How does a small protein grip a surface that mixes exposed strand edges, greasy helix faces and scattered charges? Backbone wants hydrogen bonds, hydrocarbon wants cover, and charges want water or a partner. That was the problem posed by the SseB protein N-terminal domain-containing protein from a Lachnospiraceae bacterium.

Here was the target: MENPALHLTAIYFVQELRKNPGQTMTEELKELYEEMLAHFGRGRYIVAAGQDQGIPALKGNDGQIYQPLFTDFLEFQKFNRENLFRAMVVEADKIPKLIPKESSGVVVNPLGVNVQFKLARRE

And here was the starting minibinder, 83 residues long: QYEIVKSPGNGEYFLFIYNPKKAKELLGKDDAKLYEPSLDEFKASGKAWLEYIKDFKAKYKGNPKLIAEVEEKEAAIIAFVNQ

Here is the predicted structure of the unmutated complex.
């Protein structure tokens, strides 16, 4: 079981964020964000790995590069419709090793909730 | 050693693909494991997701918009487990 807590909490956070675009976060939204961060730091993820080309990266609208993470195999399947990647399981505490120097962090479920977390590489 | 590929279903991203040797340098030997669950592990995972969703829906039953989005995921899990 990869990370249902993050998956569901992120749905809720994005729903609440969309209600007040551009607004200062309410105390309730801040608490939800902290809960989401706690779930991000625990559990496991599916990551995509190429057979011959390595770990994929995505460039966001902000011009920054993010590593995709998936809370479950269904989210990975959305990303892997052309069967370019194999699915690997990585514990959450190893995710900082996944981040190359040129990356700004990760994006969770890019074809779902599409939530970005700023994160620097840490050996 | 990479190419730009348009991300399926999302025009906001495009894909950079790393050299496989770089991937091995980024992760330790035992830090990633192939996703290959047994049939029993697969079904147990699906059941655990459905229990988590059940508890989540009970907690937020006063938020019908949230429940509707969560029920989309629930339906996908049910379909996946039953194939």
């Amino acid at each position: 079981m990869e990370n249902p807590a993050l998956h569901l909490t992120a749905i809720y956070f994005v729903q609440e964020l969309r209600k007040n675009p551009g607004q200062t976060m309410t105390e309730e939204l801040k608490e939800l964000y902290e809960e989401m961060l706690a779930h991000f730091g625990r559990g496991r993820y599916i990551v995509a790995a190429g057979q011959d080309q390595g770990i994929p990266a995505l460039k966001g609208n902000d011009g920054q590069i993010y590593q995709p993470l998936f809370t479950d195999f269904l989210e990975f399947q959305k990303f892997n419709r052309e069967n370019l990647f194999r699915a690997m399981v990585v514990e959450a505490d190893k995710i900082p090793k996944l981040i190359p120097k040129e990356s700004s962090g990760v994006v969770v479920n890019p074809l779902g909730v599409n939530v970005q977390f700023k994160l620097a590489r840490r050996e | 050693q990479y190419e730009i590929v348009k991300s399926p279903g999302n025009g906001e991203y495009f894909l950079f693909i790393y050299n496989p040797k770089k991937a091995k340098e980024l992760l330790g030997k035992d830090d990633a494991k192939l996703y290959e669950p047994s049939l029993d592990e697969f079904k147990a995972s699906g059941k655990a997701w459905l229990e988590y969703i059940k508890d989540f829906k009970a907690k937020y039953k006063g938020n019908p918009k949230l429940i509707a989005e969560v029920e989309e995921k629930e339906a996908a899990i049910i379909a996946f487990v039953n194939q």

Every structure and outcome I describe was computed, with nothing measured at the bench. Each design was built on the incumbent, the best so far, and compared with it. Substituted residues always belong to the binder, and the partners they touch to the target.

We began with K21N + D31I. K21 had no steady partner, while D31, in the second helix, touched K94 and formed a salt bridge with K97. The pair was predicted to be helpful and became the incumbent. N21 stayed free, but I31 settled against Q53 and I55. Covering that isoleucine plausibly paid for the lost bridge, though neither substitution was tested alone.

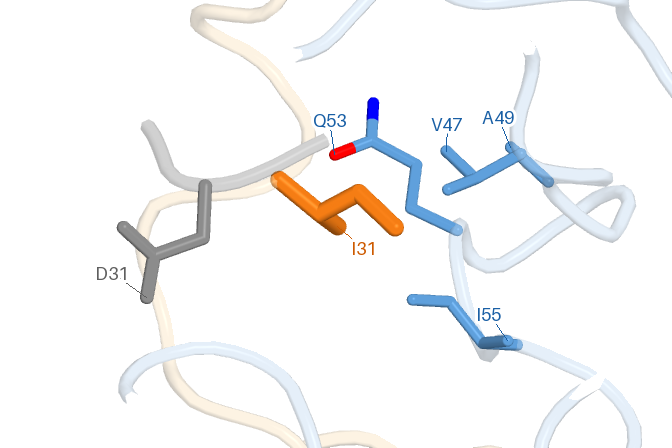
D31I near target Q53 and I55, with the old binder laid onto the new pose, the old side chain gray, the new orange and target residues blue. Only one of the repeated predictions is pictured each time, with dashes for its possible hydrogen bonds; the text follows the consensus of the predictions, so the two can differ.

Next came F14L + P37H + A48M + I53L. F14 paired its backbone with K59, and the others touched V89, M1 and L8, respectively. This set was expected to hurt. All those contacts survived, so they offered no explanation.

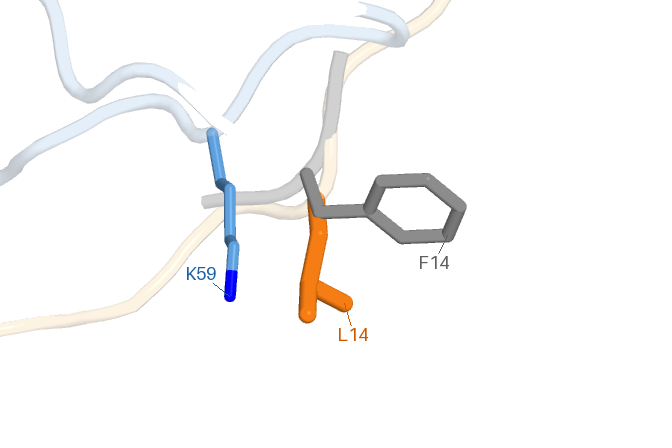
F14L beside target K59.

In P8E + D30G + S45L + W49F, P8 had touched L111, D30 was free, S45 hydrogen-bonded to E2, and W49 lay among M1, P4, H7 and D72. The design was predicted to be harmful. E8 only grazed N114, L45 traded its hydrogen bond for contact with M1, and F49 kept much of the tryptophan's site. The losses at 8 and 45 may have mattered.

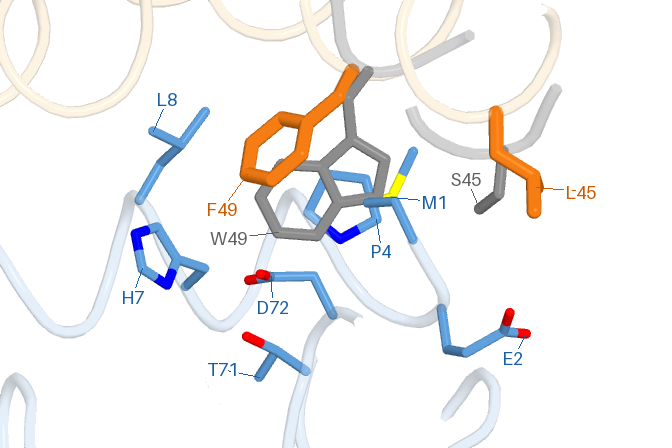
W49F and S45L among target M1, E2, P4, H7 and D72.

What about Y52L + E69Q? In the third helix, Y52 covered P4, A5 and L8; in the fourth, E69 touched I11 and hydrogen-bonded to Q15. These were expected to hurt badly. L52 reached only P4, and Q69 lost the hydrogen bond. Leucine probably could not span the target helix as the ring had.

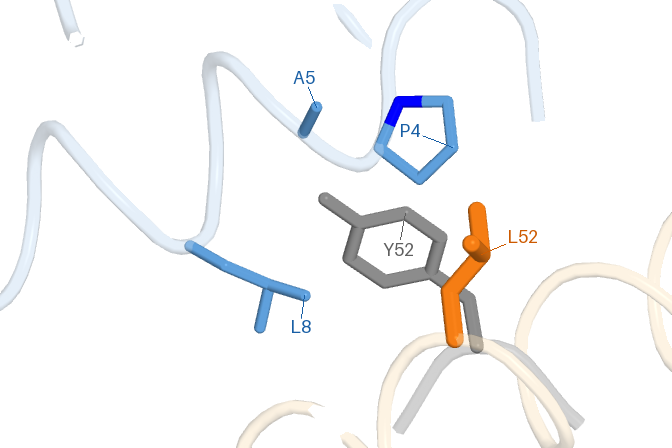
Y52L against target P4, A5 and L8.

Then came S7T + E36K + F42I + F56W. S7 bonded to the backbone of P110, E36 formed a salt bridge with R86, F42 sat against I46, F73 and A87, and F56 touched L8. The combination was predicted to be harmful. Although W56 added T9, T7 lost its bond, and K36 and I42 lost all steady contact. Reversing a charge beside arginine and removing a well-seated ring were both likely costs.

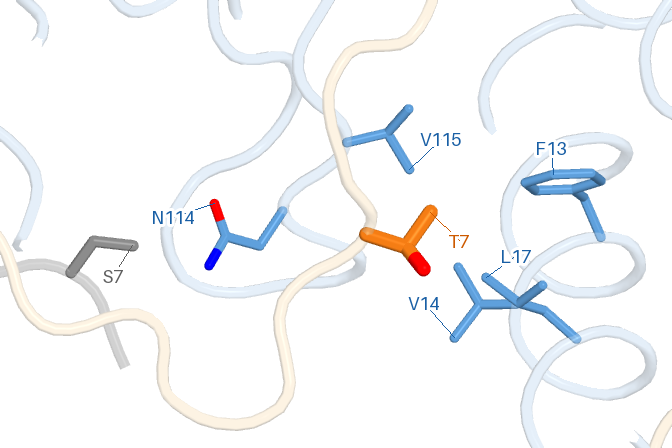
S7T near target L17, N114 and V115, with the old binder laid onto the new pose.

For F14E + A32I + L34P + K65D, the starting contacts were backbone hydrogen bonds from F14 to K59, A32 to Q53 and K65 to Q15, with L34 resting on M88 and V90. Together they were expected to hurt. E14 kept its pairing, I32 took over M88 and V90, P34 moved toward R86, and D65 nearly left Q15. Proline may have constrained the loop awkwardly.

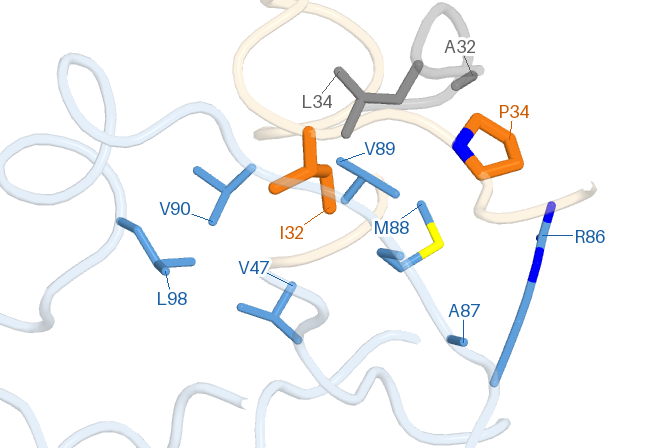
L34P and A32I near target R86, M88 and V90, with the old binder laid onto the new pose.

P20D + K73L changed a loop proline touching D52 and a helical lysine that lay on H7 and bridged to D72 and E75. This pair was predicted to be harmful. D20 gained a salt bridge with R121, but L73 kept only H7. Leaving the target's acidic patch without its countercharge probably outweighed the gain.

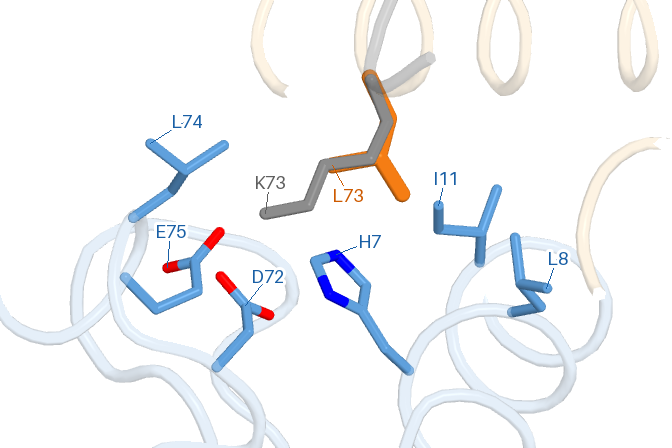
K73L beside target H7, D72 and E75.

With I17L + L34V + Y35F + P37V, we turned to I17, which touched F85, and the loop running along target M88, V89 and V90, where Y35 paired backbones with V89. The design was predicted to be very harmful. V34 and V37 kept their partners, but L17 lost F85 and F35 lost the pairing. Even conservative substitutions, it seemed, could unseat a backbone from a strand edge.

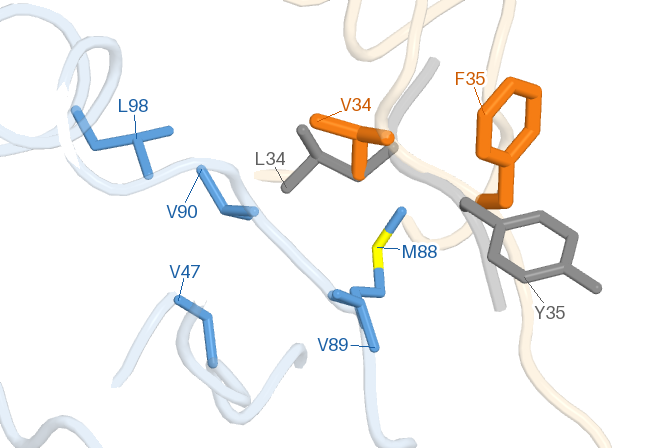
L34V and Y35F along target M88, V89 and V90.

In Y18N + P20K + K33A + W49F, Y18 had grazed A57, P20 touched D52, K33 was free, and W49 lay against the target's N-terminal residues and D72. This set was expected to help, and it became the incumbent. N18 grazed I55, K20 was free, A33 met K94, and F49 added L8 while losing N3 and T71. Meanwhile the binder's N21 paired backbones with I55, touched P100 and hydrogen-bonded to E102. That resettled loop may explain the gain; W49F had also appeared in a losing design, so I cannot credit it alone.

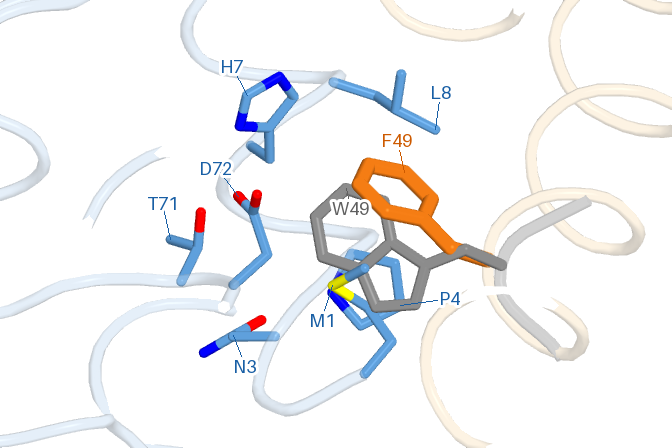
W49F among target M1, P4, H7, L8 and D72.

Y13W + E69D followed. Y13 paired backbones with N61, and E69 held I11 and Q15. The pair was predicted to be harmless, with no gain, so the incumbent stayed. W13 spread across L58, V107, N114 and their neighbours, while the shorter D69 scarcely reached its partners. Perhaps gain and loss cancelled.

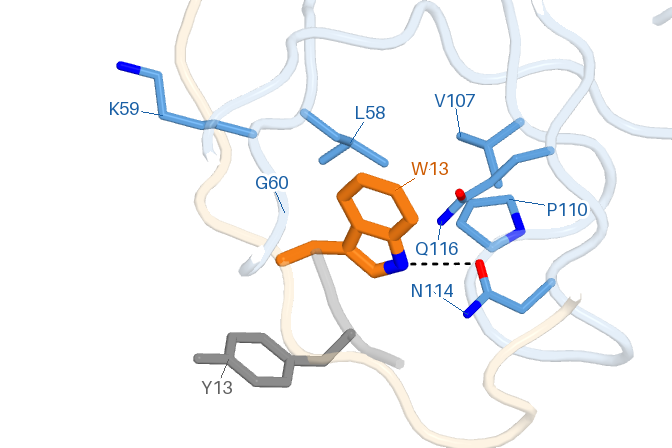
Y13W near target L58, V107 and N114, with the old binder laid onto the new pose.

Before K6L + L26F, K6 was free, and L26, in the first helix, touched L98 and P100 and made a backbone hydrogen bond to R121. The substitutions were expected to hurt. L6 found a hydrophobic patch including F13, Y33 and F117, and F26 met I55, L98 and I99. But the binder's N21 lost its partners, which may have cost more than the new packing supplied.

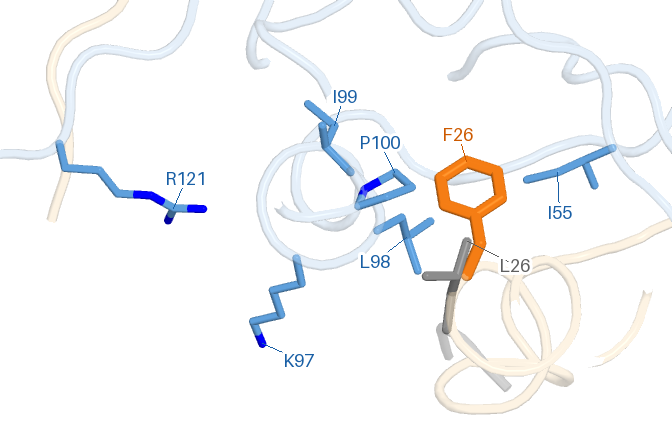
L26F among target I55, L98, I99 and P100.

V5N + N63R altered two loop residues: V5 had no steady partner, and N63 brushed Y12, Q15 and E16. The change was predicted to be neutral and was not kept. N5 touched Q116, and R63 bonded to Y12 and bridged to E28. It also approached K19, whose like charge possibly offset the benefit.

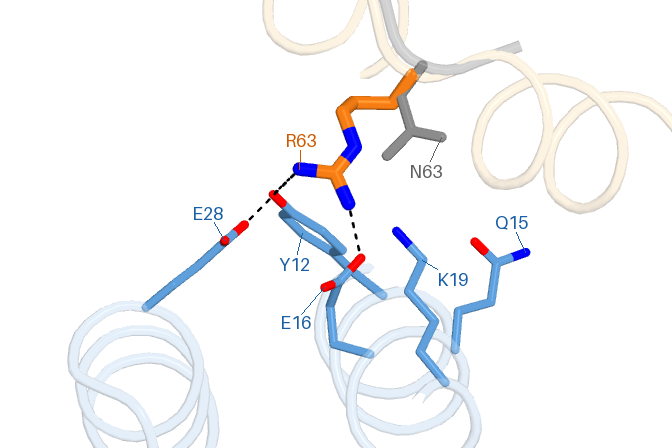
N63R near target Y12, K19 and E28.

Next was E12M + F42Y + F49L + N63F. E12 and N63 made only glancing contacts, F42 sat against I46, F73, A87 and V89, and F49 against M1, P4, H7, L8 and D72. This design was expected to hurt greatly. M12 remained peripheral, F63 met Y12, and Y42 kept its packing and added a bond to the backbone of A87. L49, however, retained only P4, making that lost ring my leading suspect.

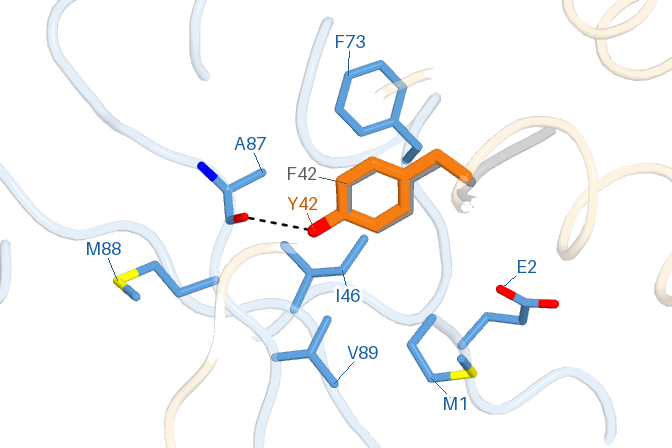
F42Y against target I46, F73, A87 and V89.

In G11L + K20Y + L27W + K73Y, G11 had grazed N61, K20 was free, L27 held K97 and L98, and K73 bridged to D72 and E75. The set was predicted to be harmful. Every new side chain found partners, with Y73 hydrogen-bonding to both acids. Yet the pose shifted, the salt bridges went, and the binder's N21 came loose. The added bulk may have displaced better interactions.

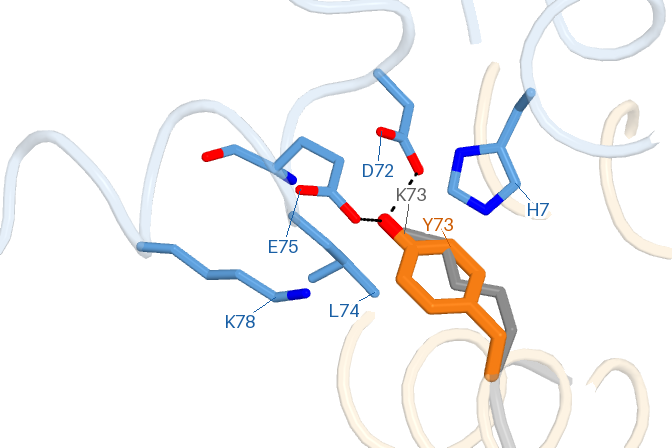
K73Y beside target H7, D72, L74 and E75.

And K20Y + A23W + Y35I + E36I? K20 was free, A23 and Y35 paired backbones with Q53 and V89, and E36 bridged to R86. These were expected to hurt. Y20 stayed free, both pairings survived, and W23 reached V47, A49, M88 and L98. However, I35 no longer packed against V89 and I36 could not form the salt bridge, losses that the tryptophan apparently did not repay.

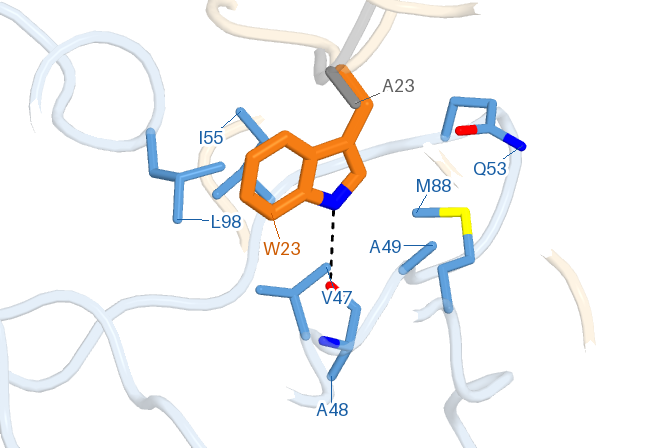
A23W among target V47, A49, I55, M88 and L98.

A33E + L66F replaced helical residues touching K94 and Y12, respectively. It was expected to make little difference, and the incumbent stood. E33 touched K94 without forming a salt bridge, and F66 added I11 and Q15. The binder's L27 lost its bond to K97, perhaps balancing those additions.

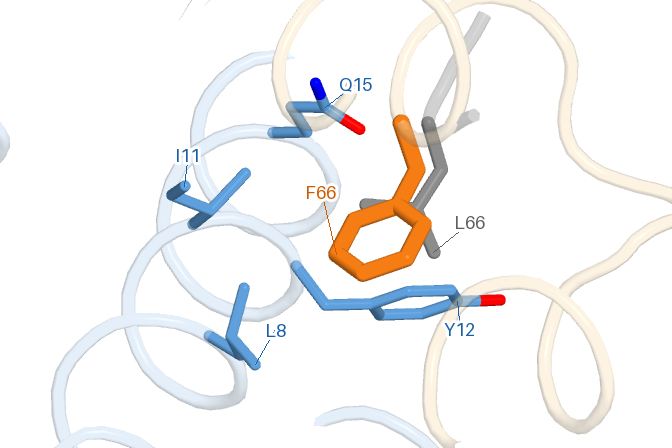
L66F beside target I11, Y12 and Q15.

The best design overall therefore carried K21N + D31I and Y18N + P20K + K33A + W49F. It was predicted to bind far better than the start, with a confidently modelled interface.

Its sequence was: QYEIVKSPGNGEYFLFINNKNKAKELLGKDIAALYEPSLDEFKASGKAFLEYIKDFKAKYKGNPKLIAEVEEKEAAIIAFVNQ

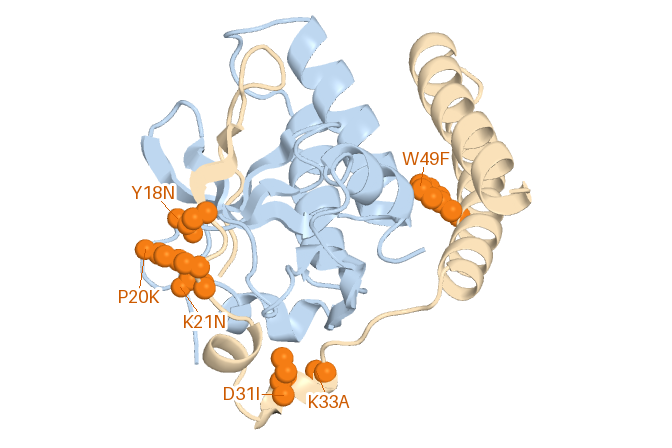
The final complex, with the target pale blue, the binder pale orange and side chains that differ from the start as orange spheres.

So what did this target want? The predictions favored backbone pairing along its exposed edges: binder L15 and I17 with target K59 and A57, a register shifted by one residue from the start, then N21 with I55 and Y35 with V89. They favored aromatic rings at binder positions 42, 49 and 52, covering target F73, P4 and L8, and leucines at 26 and 27 against target L98. Among polar binder residues, they favored E36 opposite R86, K73 opposite D72 and E75, and a glutamate at 69 long enough to reach Q15.

Because substitutions came in groups, these preferences remained inferences. Still, the predictions argued against shrinking those rings to aliphatic side chains, removing those salt bridges, or adding bulk that bought new contacts while loosening the binder's backbone from the target.